The target is a diguanylate cyclase from Pseudomonadota, possibly a single domain of it.

Target sequence: MQGDWPAAEASVRRMIEVALLAEHEQVARTGHMLASGILDAQGRSREARSCRLERLSLEDPLTGLPNRRHFERELASLLRPGQQLAEPLSIALIDVDRFKEINDLHSHVLGDRVLKALAGLIGTQVRQGGLPARLGGDEFVVLFRRAGVGVAAAACERLKAAVSRYPWHELVPGMAVTVSIGLAESTAGDTIESLLRRSDDDMYRAKASRG

Starting minibinder sequence: MPAFDDFERRARRLRPRSPEARELRALAMRLGRTLRRLAERGDLGFALFYFFRFFRLFERRNS

The predicted pose of the binder on its target:
Amino acid sequence: MQGDWPAAEASVRRMIEVALLAEHEQVARTGHMLASGILDAQGRSREARSCRLERLSLEDPLTGLPNRRHFERELASLLRPGQQLAEPLSIALIDVDRFKEINDLHSHVLGDRVLKALAGLIGTQVRQGGLPARLGGDEFVVLFRRAGVGVAAAACERLKAAVSRYPWHELVPGMAVTVSIGLAESTAGDTIESLLRRSDDDMYRAKASRG
Amino acid sequence: MPAFDDFERRARRLRPRSPEARELRALAMRLGRTLRRLAERGDLGFALFYFFRFFRLFERRNS
């Protein structure tokens, strides 16, 4: 049991190294997120000591939205086994389309400005009854307490419209930014992983059907 | 756990062409076995989500 955590950490560390040697930047970035998730699942910060304050904070330092830790705590509380809920719960997983291209073509600084603008739009559009959060990178999530997938979808359509109307061209002439959103409504027995996976699958299907 | 069964099947079928890709596949399979054992003891939260996403991204580059 205790040997499994160090083994998992060592495997992820090596996977990141090999991905970087193979110049697979997206794979390597996902590896860093996986490493972070493994540390959080142990219930302790391994003290990436430079990040201790960020791990204790409930807010994402770039955007000011609730962070992944805050989202996990709220969702875990709502998914407690044996809990009977009178109202459904839904999540929306949000991803910035072609975010790597934005960073590559313009700069990491411009990418950060895009993330800040998007976070503002999400916070404004889902303030009523939703908990927005940034998971890391270009990924955001909204937890809709007491909302079925229909109510969540309506909120997400308003968000897409707000993103479409945002004056991206003021950041870079000709720039337009869009998002992809996947939705999932909770079912009995869901874990954080299973609910997130269904929302991710929904997002994947939406991207695949875009024609 | 259906997600791990699906992962293991897909990972075994990959035929990566580079030494780096073969090493990544081997590491993913080893990590997957470890995460499966850990998941039997509790919810791993975002760790599993990012693990399966990591593999999907890797798999796409080798399909």
């Amino acid at each position: 049991m205790q040997g499994d955590w160090p083994a998992a950490e060592a495997s992820v560390r090596r996977m990141i190294e090999v991905a970087l040697l193979a110049e697979h930047e997206q794979v390597a970035r996902t590896g860093h997120m996986l490493a972070s998730g493994i540390l959080d699942a142990q219930g302790r910060s391994r003290e990436a000591r430079s990040c201790r304050l960020e791990r204790l904070s409930l807010e994402d330092p770039l955007t000011g939205l609730p962070n992944r830790r805050h989202f996990e705590r709220e969702l875990a509380s709502l998914l407690r086994p044996g809990q009977q809920l009178a109202e459904p719960l839904s999540i929306a997983l949000i991803d910035v389309d072609r975010f790597k291209e934005i960073n590559d073509l313009h700069s990491h600084v411009l990418g950060d400005r895009v993330l800040k603008a998007l976070a503002g739009l999400i916070g404004t559009q889902v303030r009523q009854g939703g908990l927005p959060a940034r998971l890391g990178g270009d990924e955001f999530v909204v937890l809709f307490r007491r909302a079925g997938v229909g109510v969540a979808a309506a909120a997400c359509e308003r968000l897409k419209a707000a993103v479409s109307r945002y004056p991206w061209h003021e950041l870079v002439p000709g720039m337009a930014v869009t998002v992809s959103i996947g939705l999932a409504e909770s079912t009995a027995g869901d874990t954080i992983e299973s609910l997130l996976r269904r929302s991710d699958d929904d997002m994947y299907r939406a991207k695949a059907s875009r024609g | 756990m259906p997600a791990f069964d699906d992962f293991e099947r897909r990972a075994r079928r990959l035929r990566p062409r580079s030494p780096e890709a073969r090493e990544l596949r081997a590491l993913a399979m080893r990590l997957g076995r470890t995460l499966r054992r850990l998941a039997e003891r509790g919810d791993l939260g975002f760790a599993l989500f990012y693990f399966f996403r990591f593999f999907r991204l890797f798999e796409r580059r080798n399909s």

Every structure and binding outcome described here is computed rather than measured.

The first design makes the substitutions E20Q+A47V, and it is predicted to bind the target more avidly than the starting binder. Position 20, in the binder's second helix, lies against target V18 and A22 as either glutamate or glutamine. Position 47, in the third helix, keeps its contacts with target G37 and I38, and valine may better fill the room left by the glycine. Binder F49 also gains target R197, and binder F52 gains target E193. This comparison cannot separate the substitutions. Both are carried forward in the incumbent, the best design so far.

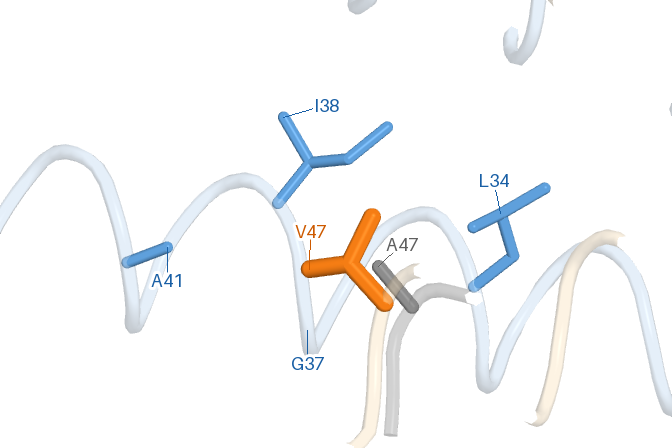
A47V beside target L34, G37, I38 and A41, with the old side chain gray, the new one orange and target residues blue. In every panel, a dashed line is a polar contact in that particular model; only those that persist from model to model count as bonds in the text.

With L31E+Y50E, predicted engagement of the target wanes sharply. In the incumbent, L31 of the second helix nestles among target A8, S11, V12 and M15, while Y50 of the third rests on target M33 and L34. The variant cannot be placed reliably on the target. Both patches are largely nonpolar, so the likely problem is the cost of stripping water from a carboxylate, at either site or both.

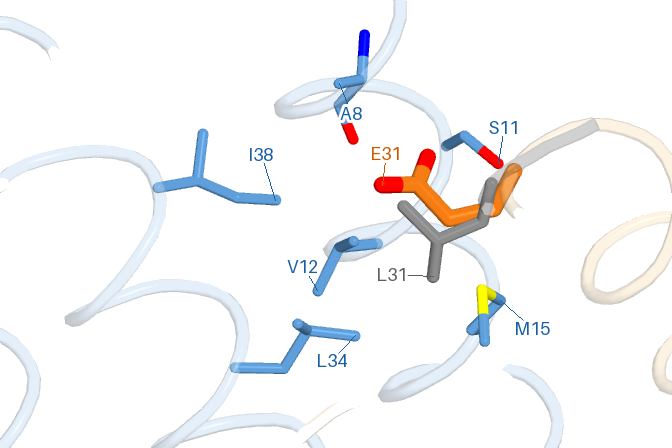
L31E among target A8, S11, V12, M15, L34 and I38.

After L27N+F49M, modelled binding is greatly reduced. Binder L27 normally lies against target R14 and M15, and binder F49 against target L196, R197 and D200. No dependable bound arrangement emerges for the variant. Methionine stays hydrophobic whereas asparagine is polar, which makes L27N the more natural suspect, though it is not tested alone.

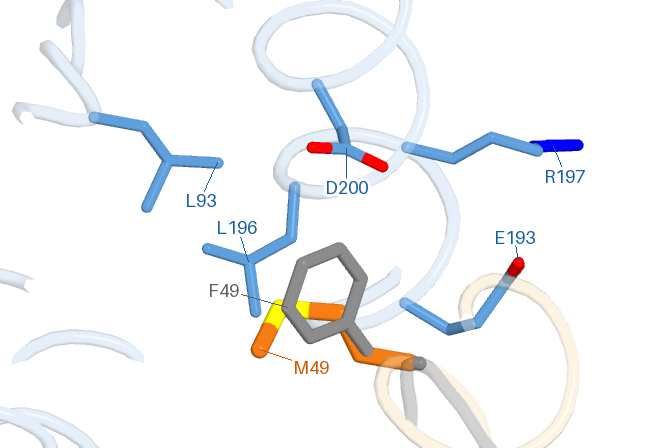
F49M, with the variant laid onto the earlier design's pose, near target L93, E193, L196, R197 and D200.

The single substitution A28Q seems, in the prediction, to help binding. This second-helix position only grazes target M15 before and after, so its own contacts do not explain the gain. Elsewhere, binder R41 picks up target M1 and binder L57 picks up target V27, perhaps through a small settling of the helices. Q28 joins Q20 and V47 in the incumbent.

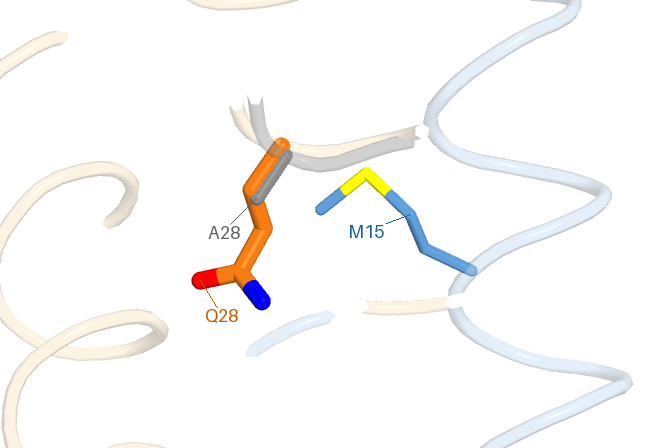
A28Q next to target M15.

The L38G+F52D design is expected to bind far less avidly than the incumbent. Binder L38 covers target D4 and W5, and binder F52 leans on target E193; with the substitutions, the binder's placement becomes uncertain. Glycine removes the side chain and tends to loosen a helix, while aspartate brings a negative charge toward a glutamate. Either could account for the loss.

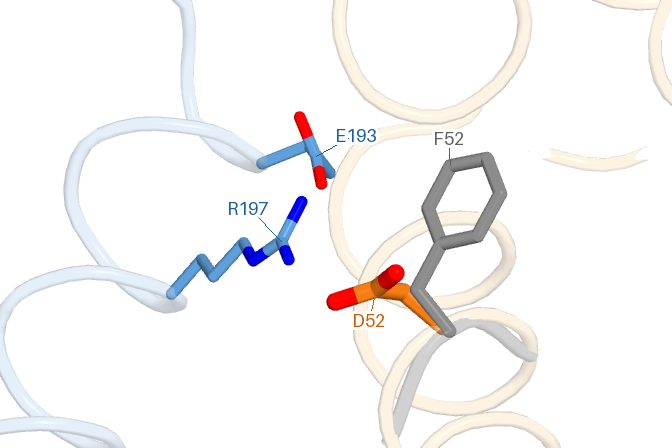
F52D near target E193 and R197.

Computed engagement by the F51V design falls steeply. Binder F51, in the third helix, touches target L34, and the valine version finds no convincing docking position. Here one substitution bears the whole effect. Valine is shorter and less comfortable in a helix, so it may fail to reach the leucine or to support the binder's own fold. A modest footprint on the target does not make a residue dispensable.

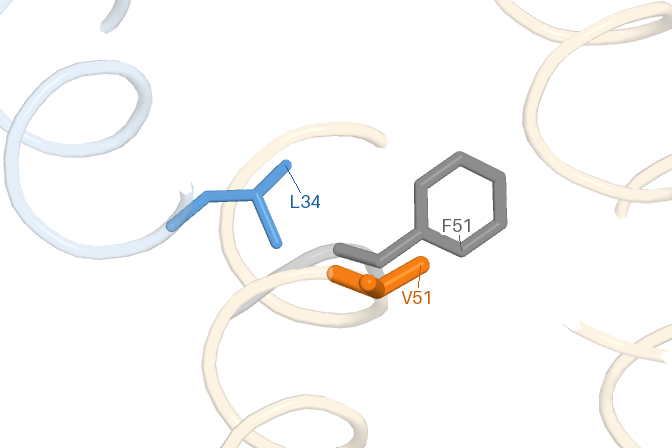
F51V, with the variant superimposed on the earlier design's pose, beside target L34.

Binding after F49K is predicted to be about unchanged. The phenylalanine lies across target E193, L196, R197 and D200, whereas the lysine makes no lasting contact. Binder F46 also leaves target R68, F71 and E72 and meets target G37. Apparently this side of the interface can give up some packing at little cost, which adds to the suspicion on L27N in the earlier pair. The incumbent keeps F49.

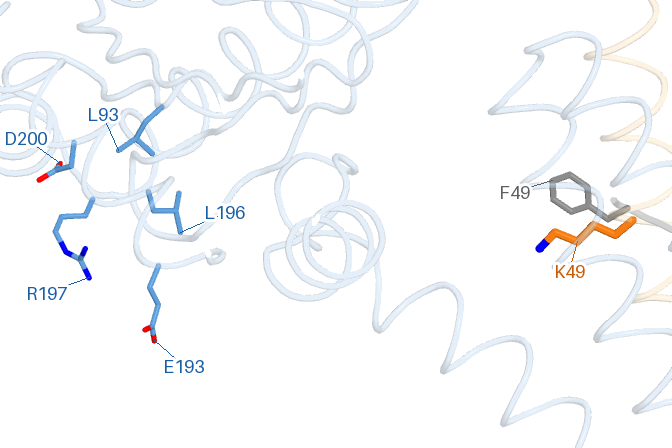
F49K with target L93, E193, L196, R197 and D200.

Q20E, which restores the starting residue, seems not to matter for modelled binding. Either side chain rests on target V18 and A22, and the only loss is between binder F49 and target E193. Since position 20 appears indifferent to this change of charge, A47V probably supplied the first design's gain. Q20 stays.

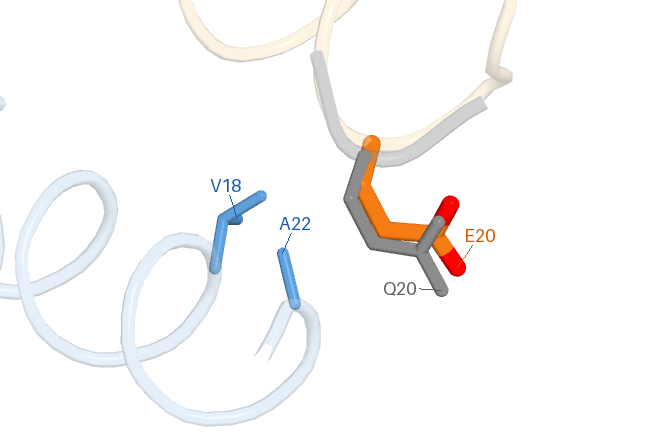
Q20E against target V18 and A22.

The R56Y design is predicted to bind about as well as the incumbent. Binder R56, in the third helix, lies along target R197 and forms salt bridges with target D200 and D201. Tyrosine holds no steady contact, and binder F46 again leaves target R68, F71 and E72. Salt bridges near solvent often yield little net energy because water competes for both charges, which may be the case here. The substitution is not kept.

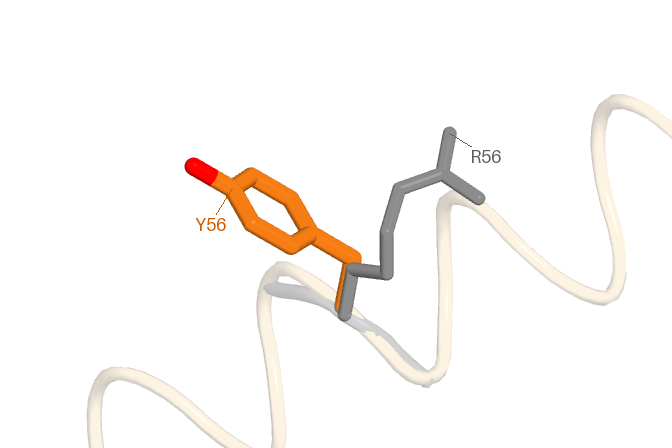
R56Y, with the old binder laid onto the new pose and no target residue close enough to draw.

With E23Y+R61V, computed engagement weakens greatly. Binder E23, in the second helix, pairs with target R14 and touches target V18; tyrosine keeps the V18 contact but loses the salt bridge. Nearby, binder Q20 comes away from target V18 and A22. Position 61, at the end of the third helix, meets target H24 as either arginine or valine. The losses cluster around position 23, suggesting that this particular charge pair matters, although R61V may contribute.

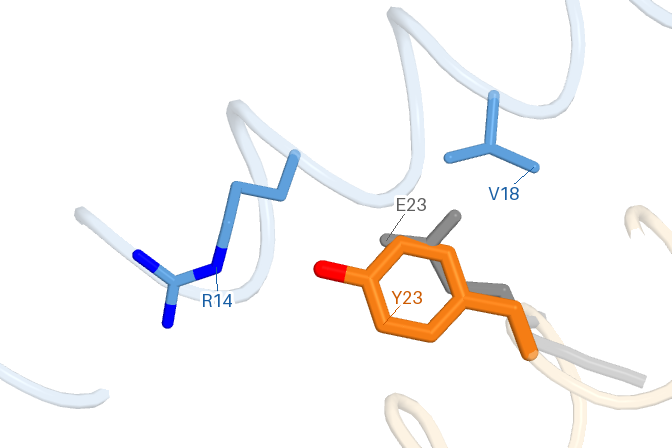
E23Y beside target R14 and V18.

After L24I+F46S, predicted binding is reduced. At binder position 24, isoleucine retains target V18 and A19 but loses M15. Binder F46 occupies a pocket formed by target R68, F71, E72, L135, I192 and L196, whereas serine merely brushes target G37. Binder E23 and F49 lose some packing too. Part of the F46 pocket has been surrendered before without harm, so the cost may come from vacating it entirely, from uncovering target M15, or from both.

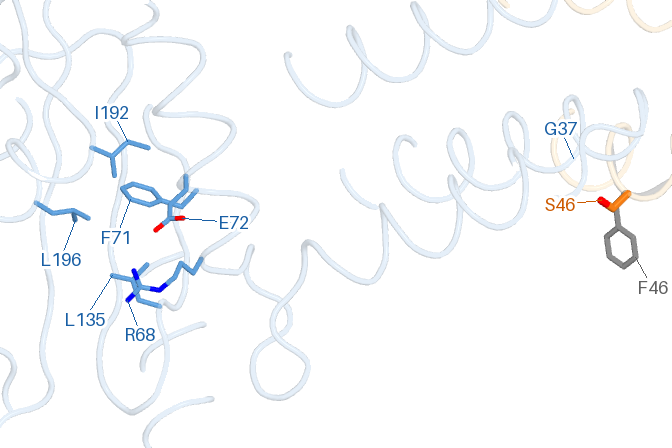
F46S with target G37, R68, F71, E72, L135, I192 and L196.

L31I+F52H appears to hurt computed binding. Isoleucine at binder position 31 still meets target S11, V12 and M15 but no longer reaches A8. Histidine at 52 keeps the contact with target E193, and binder V47 gains target W5. Isoleucine branches closer to the backbone than leucine and may fit this patch less well, but the smaller, more polar ring at 52 could equally be responsible.

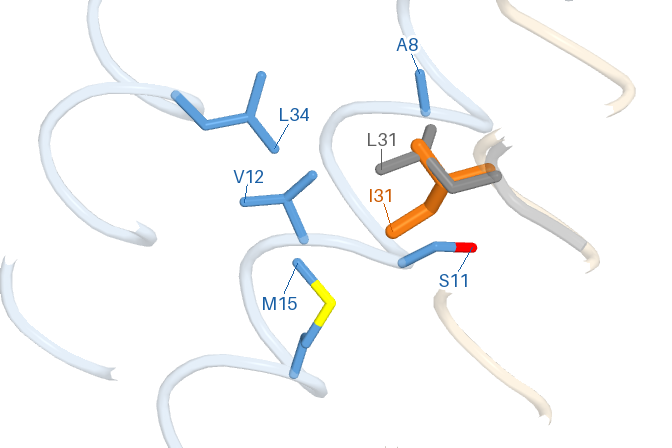
L31I among target A8, S11, V12, M15 and L34.

The L31K+F54L design is expected to bind much less avidly than the incumbent. Binder L31 sits in its mostly nonpolar patch around target V12 and M15, and binder F54, in the third helix, fits against target M15, V27, T30 and G31. The variant yields no trustworthy complex. Lysine would put charge into the first site, as glutamate did earlier, and leucine might underfill the second. Their effects cannot be separated.

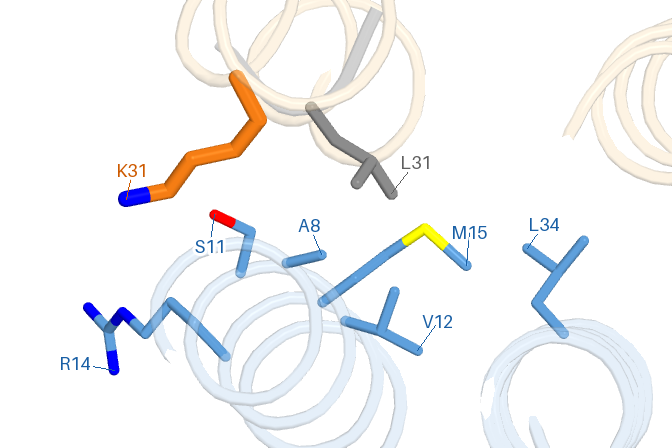
L31K among target A8, S11, V12, R14, M15 and L34.

Modelled engagement by the F54W design drops markedly. Tryptophan retains the phenylalanine's partners, adds target V12, I16 and L34, and forms a hydrogen bond to the backbone of target V27. Only the contact between binder F49 and target E193 disappears, and that was harmless with Q20E. The contacts therefore do not explain the result. The larger ring may crowd a site suited to phenylalanine: touching more neighbours need not mean fitting better.

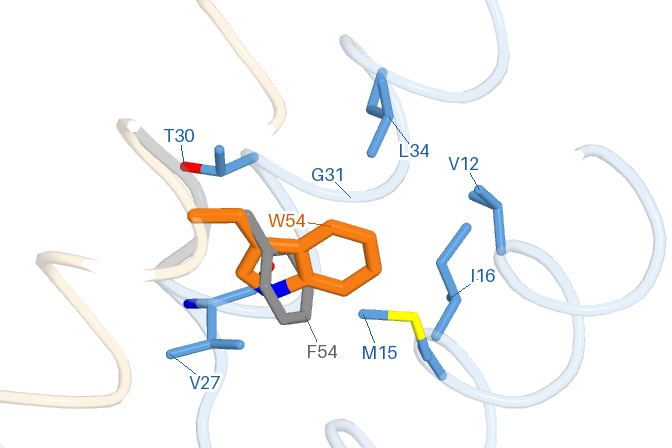
F54W surrounded by target V12, M15, I16, V27, T30, G31 and L34.

Binding after V47F+F49Y is predicted to be far weaker. Phenylalanine at binder position 47 keeps target G37 but loses I38, and tyrosine at 49 has no stable hold on the patch around target L196. The whole binder shifts, and its F46 leaves target R68, F71 and L135. Because F49K shed the same position's contacts without penalty, the likelier cause is a ring too bulky for position 47.

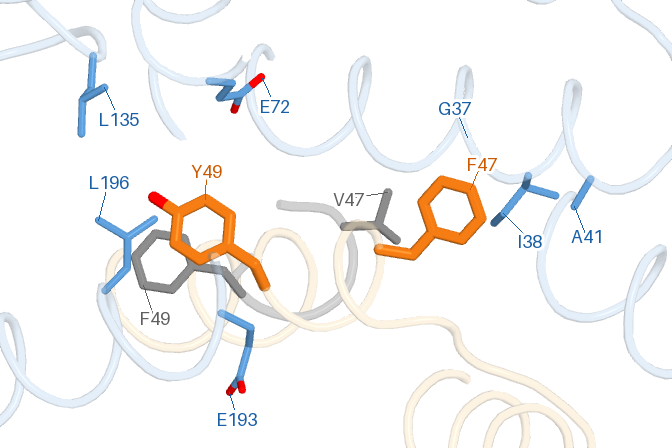
F49Y and V47F with target G37, I38, A41, E72, L135, E193 and L196.

F51S+R56E seems to damage predicted binding severely. The incumbent's F51 meets target L34 and its R56 pairs with target D200 and D201, but the variant has no reliable placement. Given the results for F51V and R56Y, losing the ring at 51 may be explanation enough. Glutamate at 56 could add repulsion from the aspartates, something neutral tyrosine did not test.

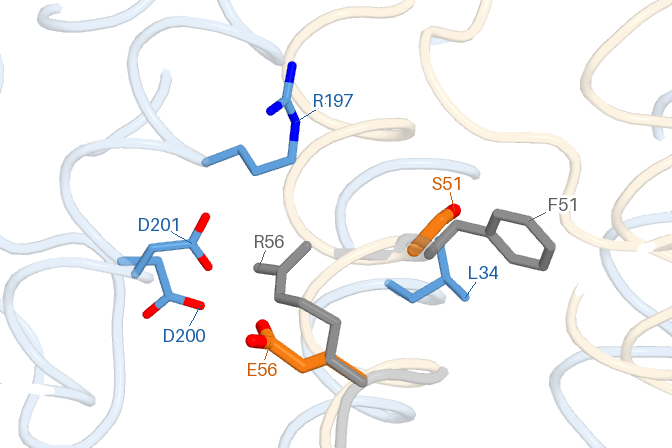
R56E and F51S, with the variant laid onto the earlier design's pose, near target L34, R197, D200 and D201.

The Q28V+F52K design is computed to bind far less avidly than the incumbent. Binder position 28 still only skims target M15. Lysine at 52 might seem a natural partner for target E193, yet it makes no persistent contact where phenylalanine did. Binder F46 loses target R68, F71 and E72, a change tolerated before. Lost aromatic packing at 52 and valine's poor helix propensity at 28 are both plausible causes.

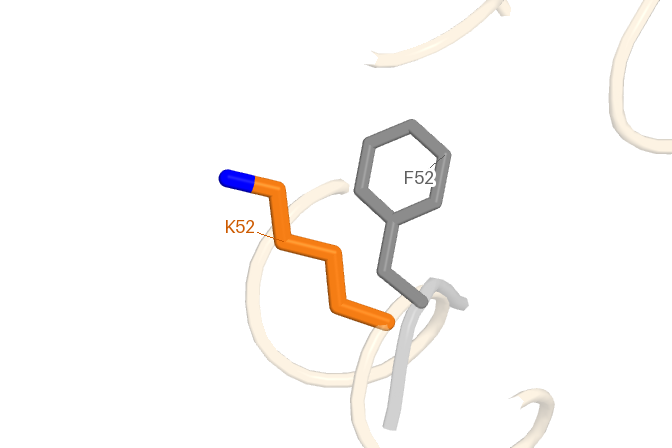
F52K, with the old binder superimposed on the new pose and no target residue near enough to draw.

With R37L+R61I, predicted engagement intensifies. Binder R37, in the second helix, gives up a salt bridge with target D4, and the leucine finds no steady partner. Isoleucine at 61 lies against target H24, as arginine did. The contacts offer no clear reason for the gain. Isoleucine may suit the histidine ring, or removing positive charges may ease repulsion within this arginine-rich binder. Neither substitution is isolated, and both are carried forward.

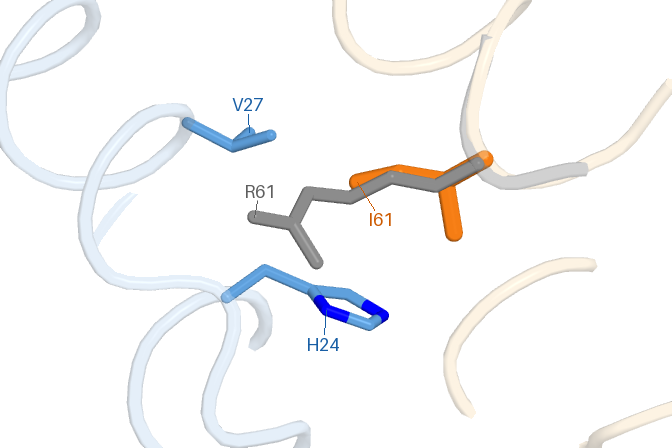
R61I beside target H24 and V27.

The best design overall is thus E20Q+A28Q+R37L+A47V+R61I. It is predicted to bind far better than the starting binder, and its interface is modelled with confidence.

Final sequence: MPAFDDFERRARRLRPRSPQARELRALQMRLGRTLRLLAERGDLGFVLFYFFRFFRLFERINS

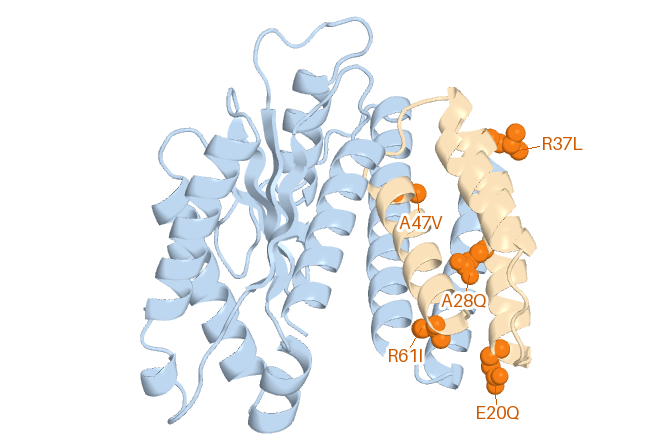
The whole final complex, with the target pale blue, the binder pale orange and side chains that differ from the start as orange spheres.

For this target, the predictions favor a closely fitted hydrophobic face built from the binder's second and third helices. The clearest requirements are F51 against target L34, where valine serves poorly, and F54 against target M15, V27, T30 and G31, where even tryptophan is a poor replacement. Paired substitutions suggest, less firmly, keeping leucines at binder positions 24, 27, 31 and 38 and aromatic rings at 46, 50 and 52. Opposite target G37 and I38, binder position 47 appears to prefer the intermediate size of valine.

Around that face, the predictions favor glutamine at binder position 28, leucine at 37 together with isoleucine at 61, and probably E23 paired with target R14. The salt bridges from binder positions 37 and 56 appear expendable, position 20 accepts glutamate or glutamine, and position 49 tolerates lysine. The changes to avoid are charged or small polar residues within the hydrophobic face, glycine in place of a helical packing residue, and extra bulk where the fit already seems close.